Nanobody replacements against a glyoxalase superfamily protein

The target is a Bacteroidota protein of the glyoxalase/bleomycin resistance protein/dioxygenase superfamily.

Target sequence: MTFRYARHTTDLKRIEKFYTEIVGLQKLGSFEAHEEYDGIFLGIPGLDWHLEFTVSPEKPHSKFDEDDILVFYKDSPAELASMRSIIERHHIPFETPKNPYWSRYGLMISDPDGYKIMFALKHQS

Starting nanobody, numbered sequentially: QVQLVESGGGLVQAGDSLRVSCAGSGFTSDIDAIGWFRQAPGKEREFVASIDNEDELYYADSVRGRFTISRDNAESMMYLQMNSLKPEDTAVYYCAAINLNPSVPGPDWFKTYWGQGTQVTVSS

Here is the predicted structure of the unmutated complex.
């Protein structure tokens, strides 16, 4: 199954910078002036999912809840430690999840639009 | 006091092998993972390899097949065997120990202890 998460934003360069430099995604492609939309695709080459961000003349009418979260799982504690180091070097504050489940299994930040991003360890016993 | 001390860095030629070591001391609780990171000038510190408390091994794609992580629990030592070295492998190599404590709320539920690093330089 292929999965795409598509979202409207105001600044594609700011979004691209965040998701490539902090989250570690790659720009998979872009388009301009497609029915007055510009867009970018962000993901990891070879995986069956990606994010799409678009800009249009109309500004986003976004509504989101503090429990609306994108979660990026890391395979190992050392890889999660890498994410922590990147976030701290870029001076991005950690946030307290509203759902307490996430307080013990991940690191939460906001993206440039205020949406919640979680980096978590897959639970392995 | 937790201490991690790396050793074994040096100058080698492309295609050579090198083994770096990490000696650990001062831990008051079980360590959930140990690993190697590296940082080249002007770049972010990046993950290289780790071994967790279930002996699962993890490698960055850039080193898979060339580097081997191992440990000797009796001597409190961790090793990184680096084969087929390339100039791109030039970096300061850091040992790290990671403790997970799910009883601690917030981002401090896991903690990383870092060594001071050992320089590895690969000339062409």
């Amino acid at each position: 199954m292929t999965f795409r998460y598509a979202r409207h934003t105001t600044d594609l360069k700011r979004i691209e910078k965040f998701y490539t430099e902090i989250v570690g995604l790659q720009k998979l492609g872009s388009f301009e002036a497609h029915e007055e939309y510009d867009g970018i695709f962000l993901g990891i080459p070879g995986l069956d999912w990606h994010l799409e961000f678009t800009v249009s003349p109309e500004k986003p009418h976004s509504k989101f809840d503090e429990d609306d979260i994108l979660v990026f799982y890391k395979d190992s504690p050392a890889e999660l430690a890498s994410m922590r180091s990147i976030i701290e070097r870029h001076h991005i504050p950690f946030e307290t999840p509203k759902n307490p489940y996430w307080s013990r299994y991940g690191l939460m930040i906001s993206d440039p639009d205020g949406y919640k991003i979680m980096f978590a360890l897959k639970h392995q016993s | 006091q937790v201490q991690l001390v790396e050793s074994g860095g040096g100058l080698v030629q492309a295609g050579d092998s090198l083994r770096v070591s990490c000696a650990g001391s001062g831990f008051t609780s079980d360590i959930d993972a140990i690993g190697w990171f590296r940082q080249a000038p002007g770049k972010e510190r990046e993950f290289v390899a780790s071994i967790d408390n279930e002996d699962e091994l993890y490698y960055a794609d850039s080193v898979r097949g060339r580097f081997t992580i191992s440990r000797d629990n009796a001597e409190s030592m961790m090793y990184l065997q680096m084969n087929s070295l390339k100039p791109e492998d030039t970096a300061v190599y850091y040992c790290a120990a990671i403790n997970l404590n799910p009883s601690v709320p917030g981002p401090d539920w896991f903690k990383t202890y870092w060594g001071q690093g050992t320089q590895v330089t690969v000339s062409s």

Every structure and binding outcome here is computed, and none has been measured.

1. The binder's CDR3 residue L100 grazes target P77 and L121, while P102 hydrogen-bonds through its backbone to target R104. Is L100Y/P102E a predicted upgrade or downgrade from the start, our initial template? A downgrade. No reliable pose emerges. Tyrosine's bulk or the loss of proline's rigidity could be responsible.

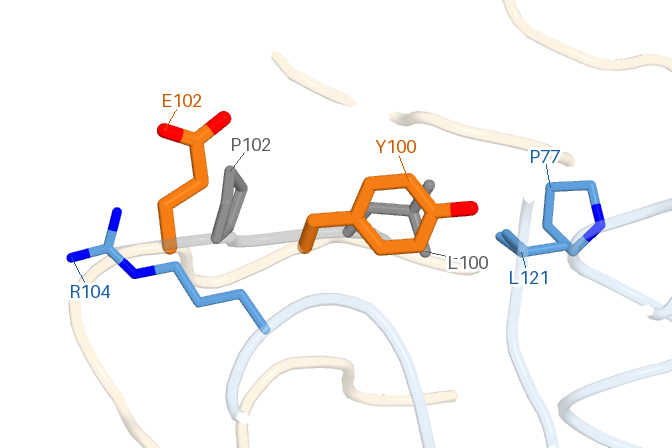
L100Y/P102E near target P77, R104 and L121, with old side chains gray, new ones orange and target residues blue. Dashes in these pictures mark polar contacts in a single prediction; only those that persist from model to model count as bonds in the text.

2. In CDR2, S50 brushes target S76 and A78; in CDR3, P107 rests on target F94 and makes a backbone hydrogen bond to R84. Is predicted binding preserved, improved or reduced following S50N/P107N? Greatly reduced. The binder's placement is uncertain. Asparagine may be a poor partner for F94's ring, though either replacement could be at fault.

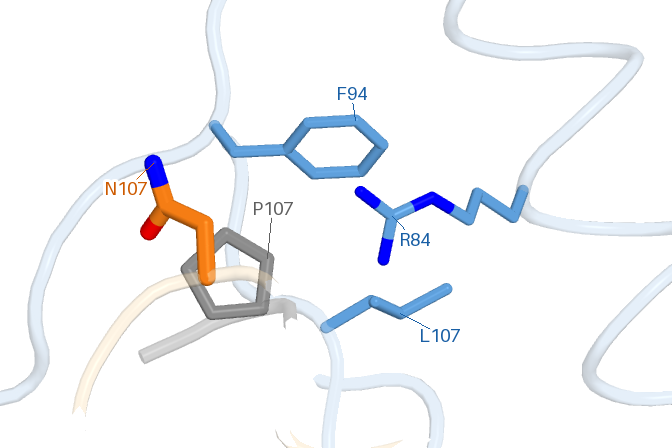
P107N beside target R84, F94 and L107.

3. CDR2's E56 has no lasting contact with the target. Would the E56K variant be expected to bind less well than the template? No, about as well. Lysine finds no steady partner either, which probably explains why reversing the charge matters little. The template stays.

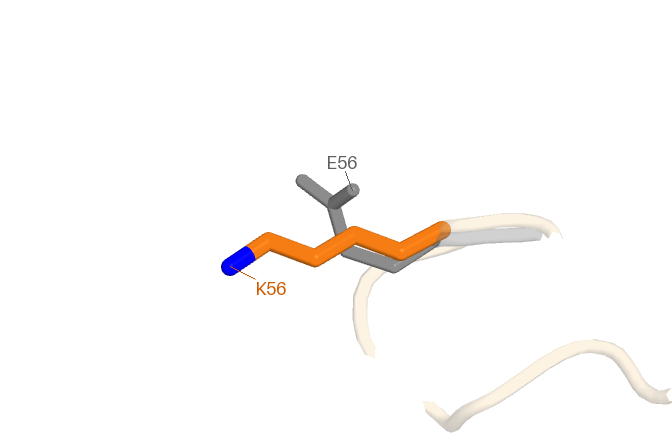
E56K, with no target residue close enough to draw.

4. CDR1's A33 lies against target P77. CDR3's F110 packs against target L80, A81, R84 and L107, its backbone hydrogen-bonding to R84. Is A33L/F110D a modelled upgrade or downgrade? A large downgrade. No dependable pose is found. Burying aspartate in a mostly nonpolar patch is probably costly, and leucine may also crowd P77.

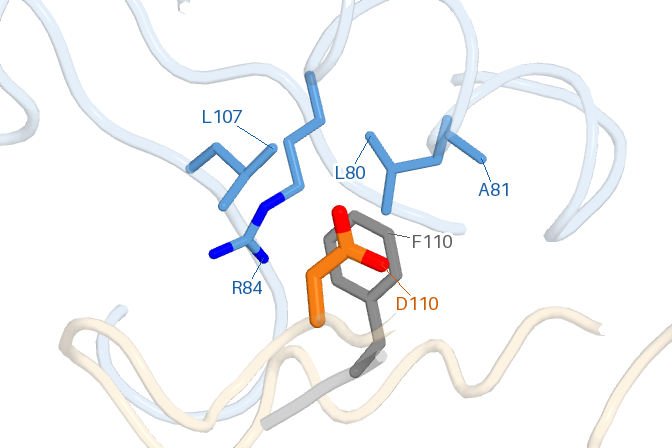
F110D laid onto the earlier design's pose, among target L80, A81, R84 and L107.

5. CDR2's Y58 leans on the target's loop residues D75 and S76. Does Y58R preserve, improve or reduce predicted binding? It preserves it. Arginine keeps that packing and adds salt bridges to target D75 and E79, perhaps too exposed to water to give a net gain. The template is unchanged.

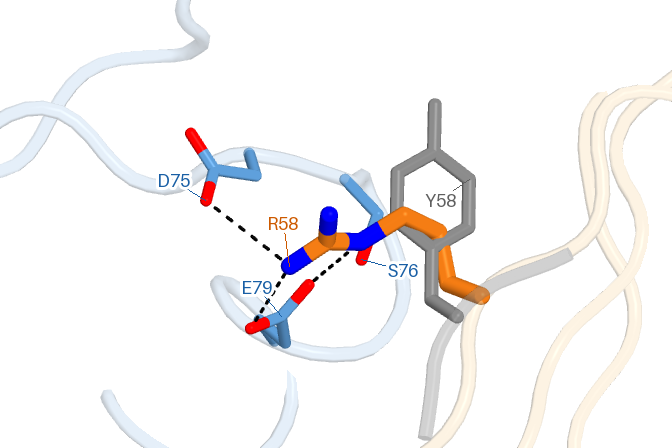
Y58R with target D75, S76 and E79.

6. Within CDR3, V104 skims target R104, P107 engages target R84 and F94, and D108 forms a salt bridge with R84. Should V104F/P107G/D108L bind less well than the template, by prediction? Yes, less well. Its pose is unresolved. Losing both a rigid proline and a charge pair may loosen the loop, although the three replacements cannot be separated.

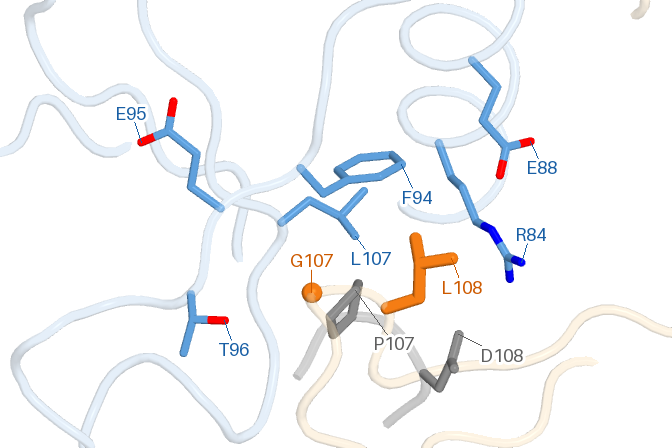
P107G/D108L near target R84, F94 and L107.

7. The binder's F110 fills the patch formed by target L80, A81, R84 and L107. For predicted binding, is F110I an upgrade or a downgrade? An upgrade, and it becomes the template. Isoleucine gives up packing on R84 but retains the rest, including the backbone hydrogen bond. Its compact, branched shape probably fits better between the target's helix and strand.

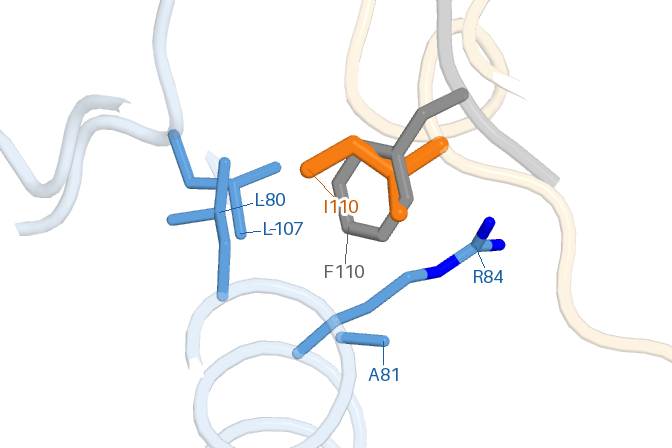
F110I against target L80, A81, R84 and L107.

8. The binder's Y58 still covers target D75 and S76. Is computed binding preserved, improved or reduced following Y58S? Preserved. Serine trades that packing for a hydrogen bond to target E79. Since arginine is also tolerated, the ring appears dispensable. The template keeps tyrosine.

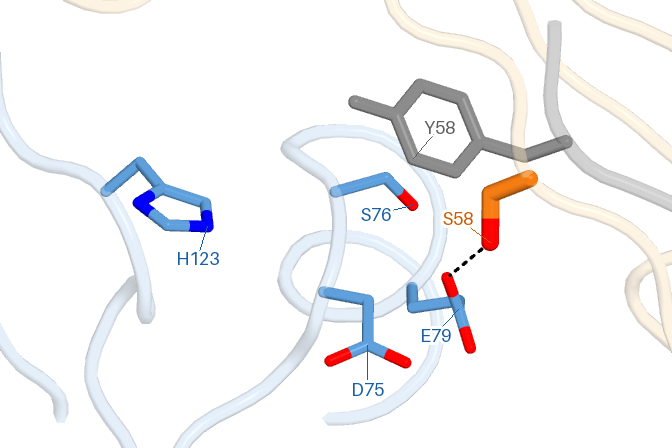
Y58S near target D75, S76 and E79.

9. Besides Y58 on target D75 and S76, the binder has N99, with no steady contact, and W109, which packs on target L80, Y105 and G106 and hydrogen-bonds to G106's backbone. Would Y58S/N99S/W109G be expected to bind less well than the template? No, better, and all three are carried forward. S58 bonds to target E79, S99 stays unengaged, and G109 only grazes target Y105. Meanwhile, binder L100 settles on Y105, and binder P105 and G106 engage target S103. Removing tryptophan may let CDR3 reseat itself, but N99S could contribute too.

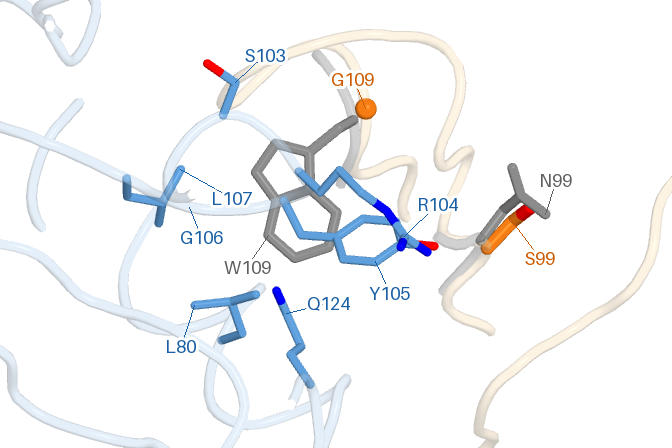
W109G/N99S near target L80, R104, Y105 and G106.

10. The binder's E56 remains without a partner, and CDR3's T112 just reaches target A81. Is E56K/T112V a predicted upgrade or downgrade? An upgrade, giving a new template. K56 hydrogen-bonds to the backbone of target D75, V112 brushes A81 and R84, and binder I110 now packs on R84. The hydrogen bonds from binder S58 and G106 disappear. E56K alone changed little earlier, so valine's nonpolar surface may help, or lysine may suit the altered template.

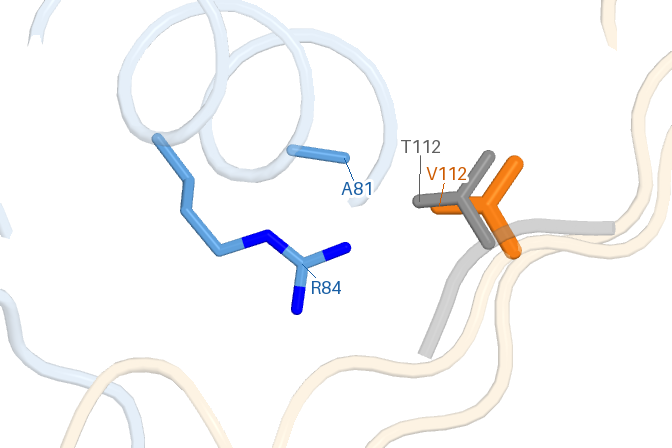
T112V beside target A81 and R84.

11. The binder's A33 sits on target P77, and its G106 lightly touches target S103, G106 and L107. Is modelled binding preserved, improved or reduced following A33T/G106H? Sharply reduced. T33 still meets P77, while H106 hydrogen-bonds to the backbone of target S103 and R104 and packs along R104, Y105 and G106. However, binder D32, P105 and P107 lose their packing on target P77, S103 and L107, respectively. The larger side chains may displace their neighbors.

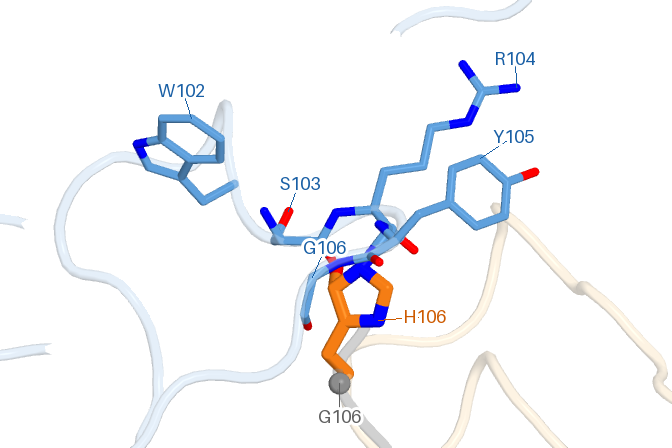
G106H alongside target S103, R104, Y105 and G106.

12. CDR1's D32 packs on target P77, CDR3's P105 packs on target S103, and V112 grazes target A81 and R84. Is D32L/P105T/V112L predicted to bind less well than the template? Yes, much less well. L32 loses P77, T105 holds on to S103, and L112 presses against A81. These modest shifts hardly explain so large a drop.

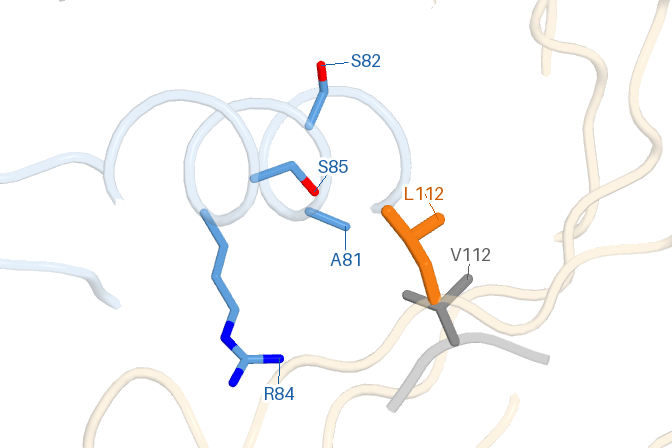
V112L near target A81, R84 and S85.

13. In CDR2, D55 has no steady contact and S58 skims target D75, S76 and E79; I110 occupies the patch at target L80, A81, R84 and L107. Is D55G/S58Y/I110L a computed upgrade or downgrade? A downgrade. G55 remains unengaged and Y58 regains D75 and S76, but L110 misses L107. Binder G106 recovers its bond to target S103, while D32 loses target P77 and K56 loses D75. Leucine's different branching may fit less well, though G55 could also unsettle CDR2.

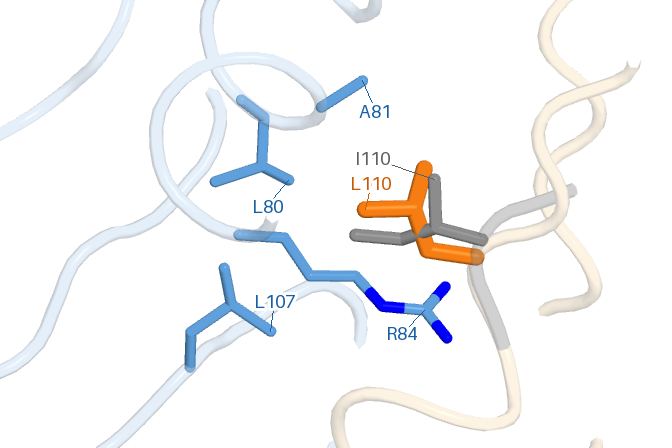
I110L among target L80, A81, R84 and L107.

14. The binder's S50 brushes target S76 and A78, L100 rests on target P77 and Y105, and G106 skims target S103, G106 and L107. Does S50Y/L100Y/G106V preserve, improve or reduce predicted binding? It reduces it greatly. No trustworthy pose results. Every replacement adds bulk close to the target, so crowding is plausible.

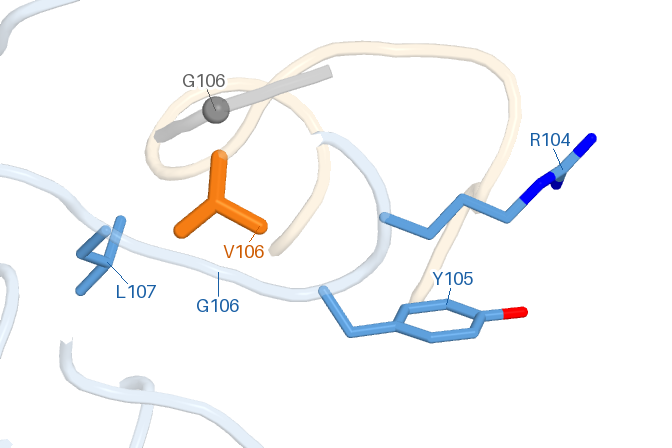
G106V laid onto the earlier design's pose, near target R104, Y105, G106 and L107.

15. The binder's S50 makes only slight contact with target S76 and A78. Would S50G be expected to bind less well than the template? Yes, less well. Glycine loses even that touch. With asparagine and tyrosine also appearing in poorer variants, serine may be the size that fits, or may support CDR2's shape.

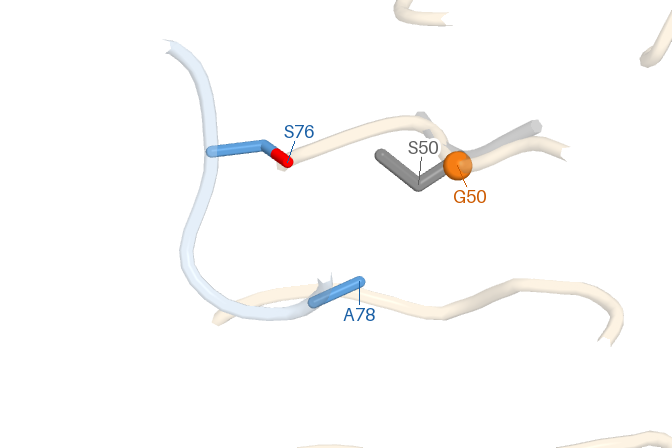
S50G near target S76 and A78.

16. In the binder's CDR3, L100 packs on target P77 and Y105, N101 grazes Y105, and S103 has no regular partner. Is L100I/N101Y/S103D a predicted upgrade or downgrade? Neither; a sideways move. I100 keeps leucine's contacts, Y101 makes no steady ones, and D103 forms a salt bridge with target R104, while binder P105 leaves target S103. Gains and losses may cancel, and the template stands.

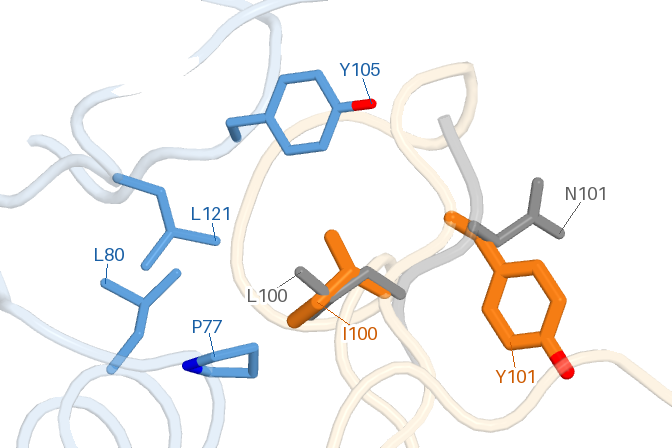
L100I/N101Y near target P77, L80, Y105 and L121.

The best design is the template from step 10, E56K/Y58S/N99S/W109G/F110I/T112V. It is predicted to bind far better than the start, with a confidently modelled interface.

Final sequence: QVQLVESGGGLVQAGDSLRVSCAGSGFTSDIDAIGWFRQAPGKEREFVASIDNEDKLSYADSVRGRFTISRDNAESMMYLQMNSLKPEDTAVYYCAAISLNPSVPGPDGIKVYWGQGTQVTVSS

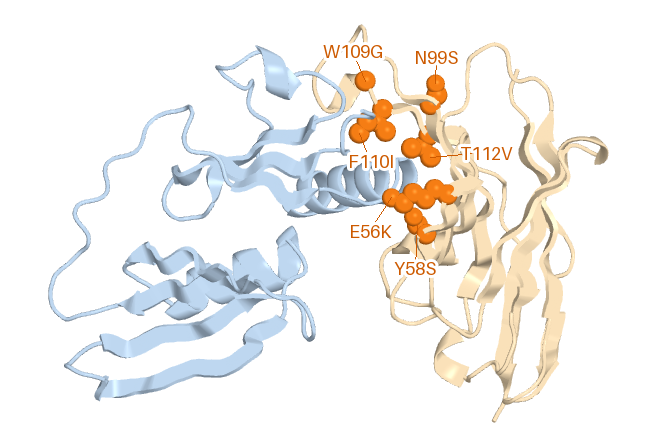
The final complex, with the target pale blue, the binder pale orange and side chains that differ from the start as orange spheres.

The predictions favor a close, largely nonpolar fit along the target's helix from P77 to R84. Isoleucine at binder position 110, against target L80, A81, R84 and L107, is the only replacement that improves the design on its own. Binder P107 adjoins it on target R84, F94 and L107, and both hydrogen-bond to R84 through their backbones. Target P77 is covered by binder D32, A33, I98 and L100, with isoleucine also tolerated at 100, while binder L100 and P102 meet target Y105. The framework's F37 and F47 cover target A78, and its E44 pairs with target R89, though none of these three is varied.

The better designs keep small residues at binder positions 33, 50 and 106, preferring serine to glycine at 50, and combine glycine at 109 with lysine at 56 and valine at 112. Position 58 is permissive, and added salt bridges at 58 or 103 bring no evident gain. On the weaker evidence of combined replacements, the predictions discourage a charge at 110, tyrosine at 100, extra bulk at the small positions and the loss of CDR3's prolines.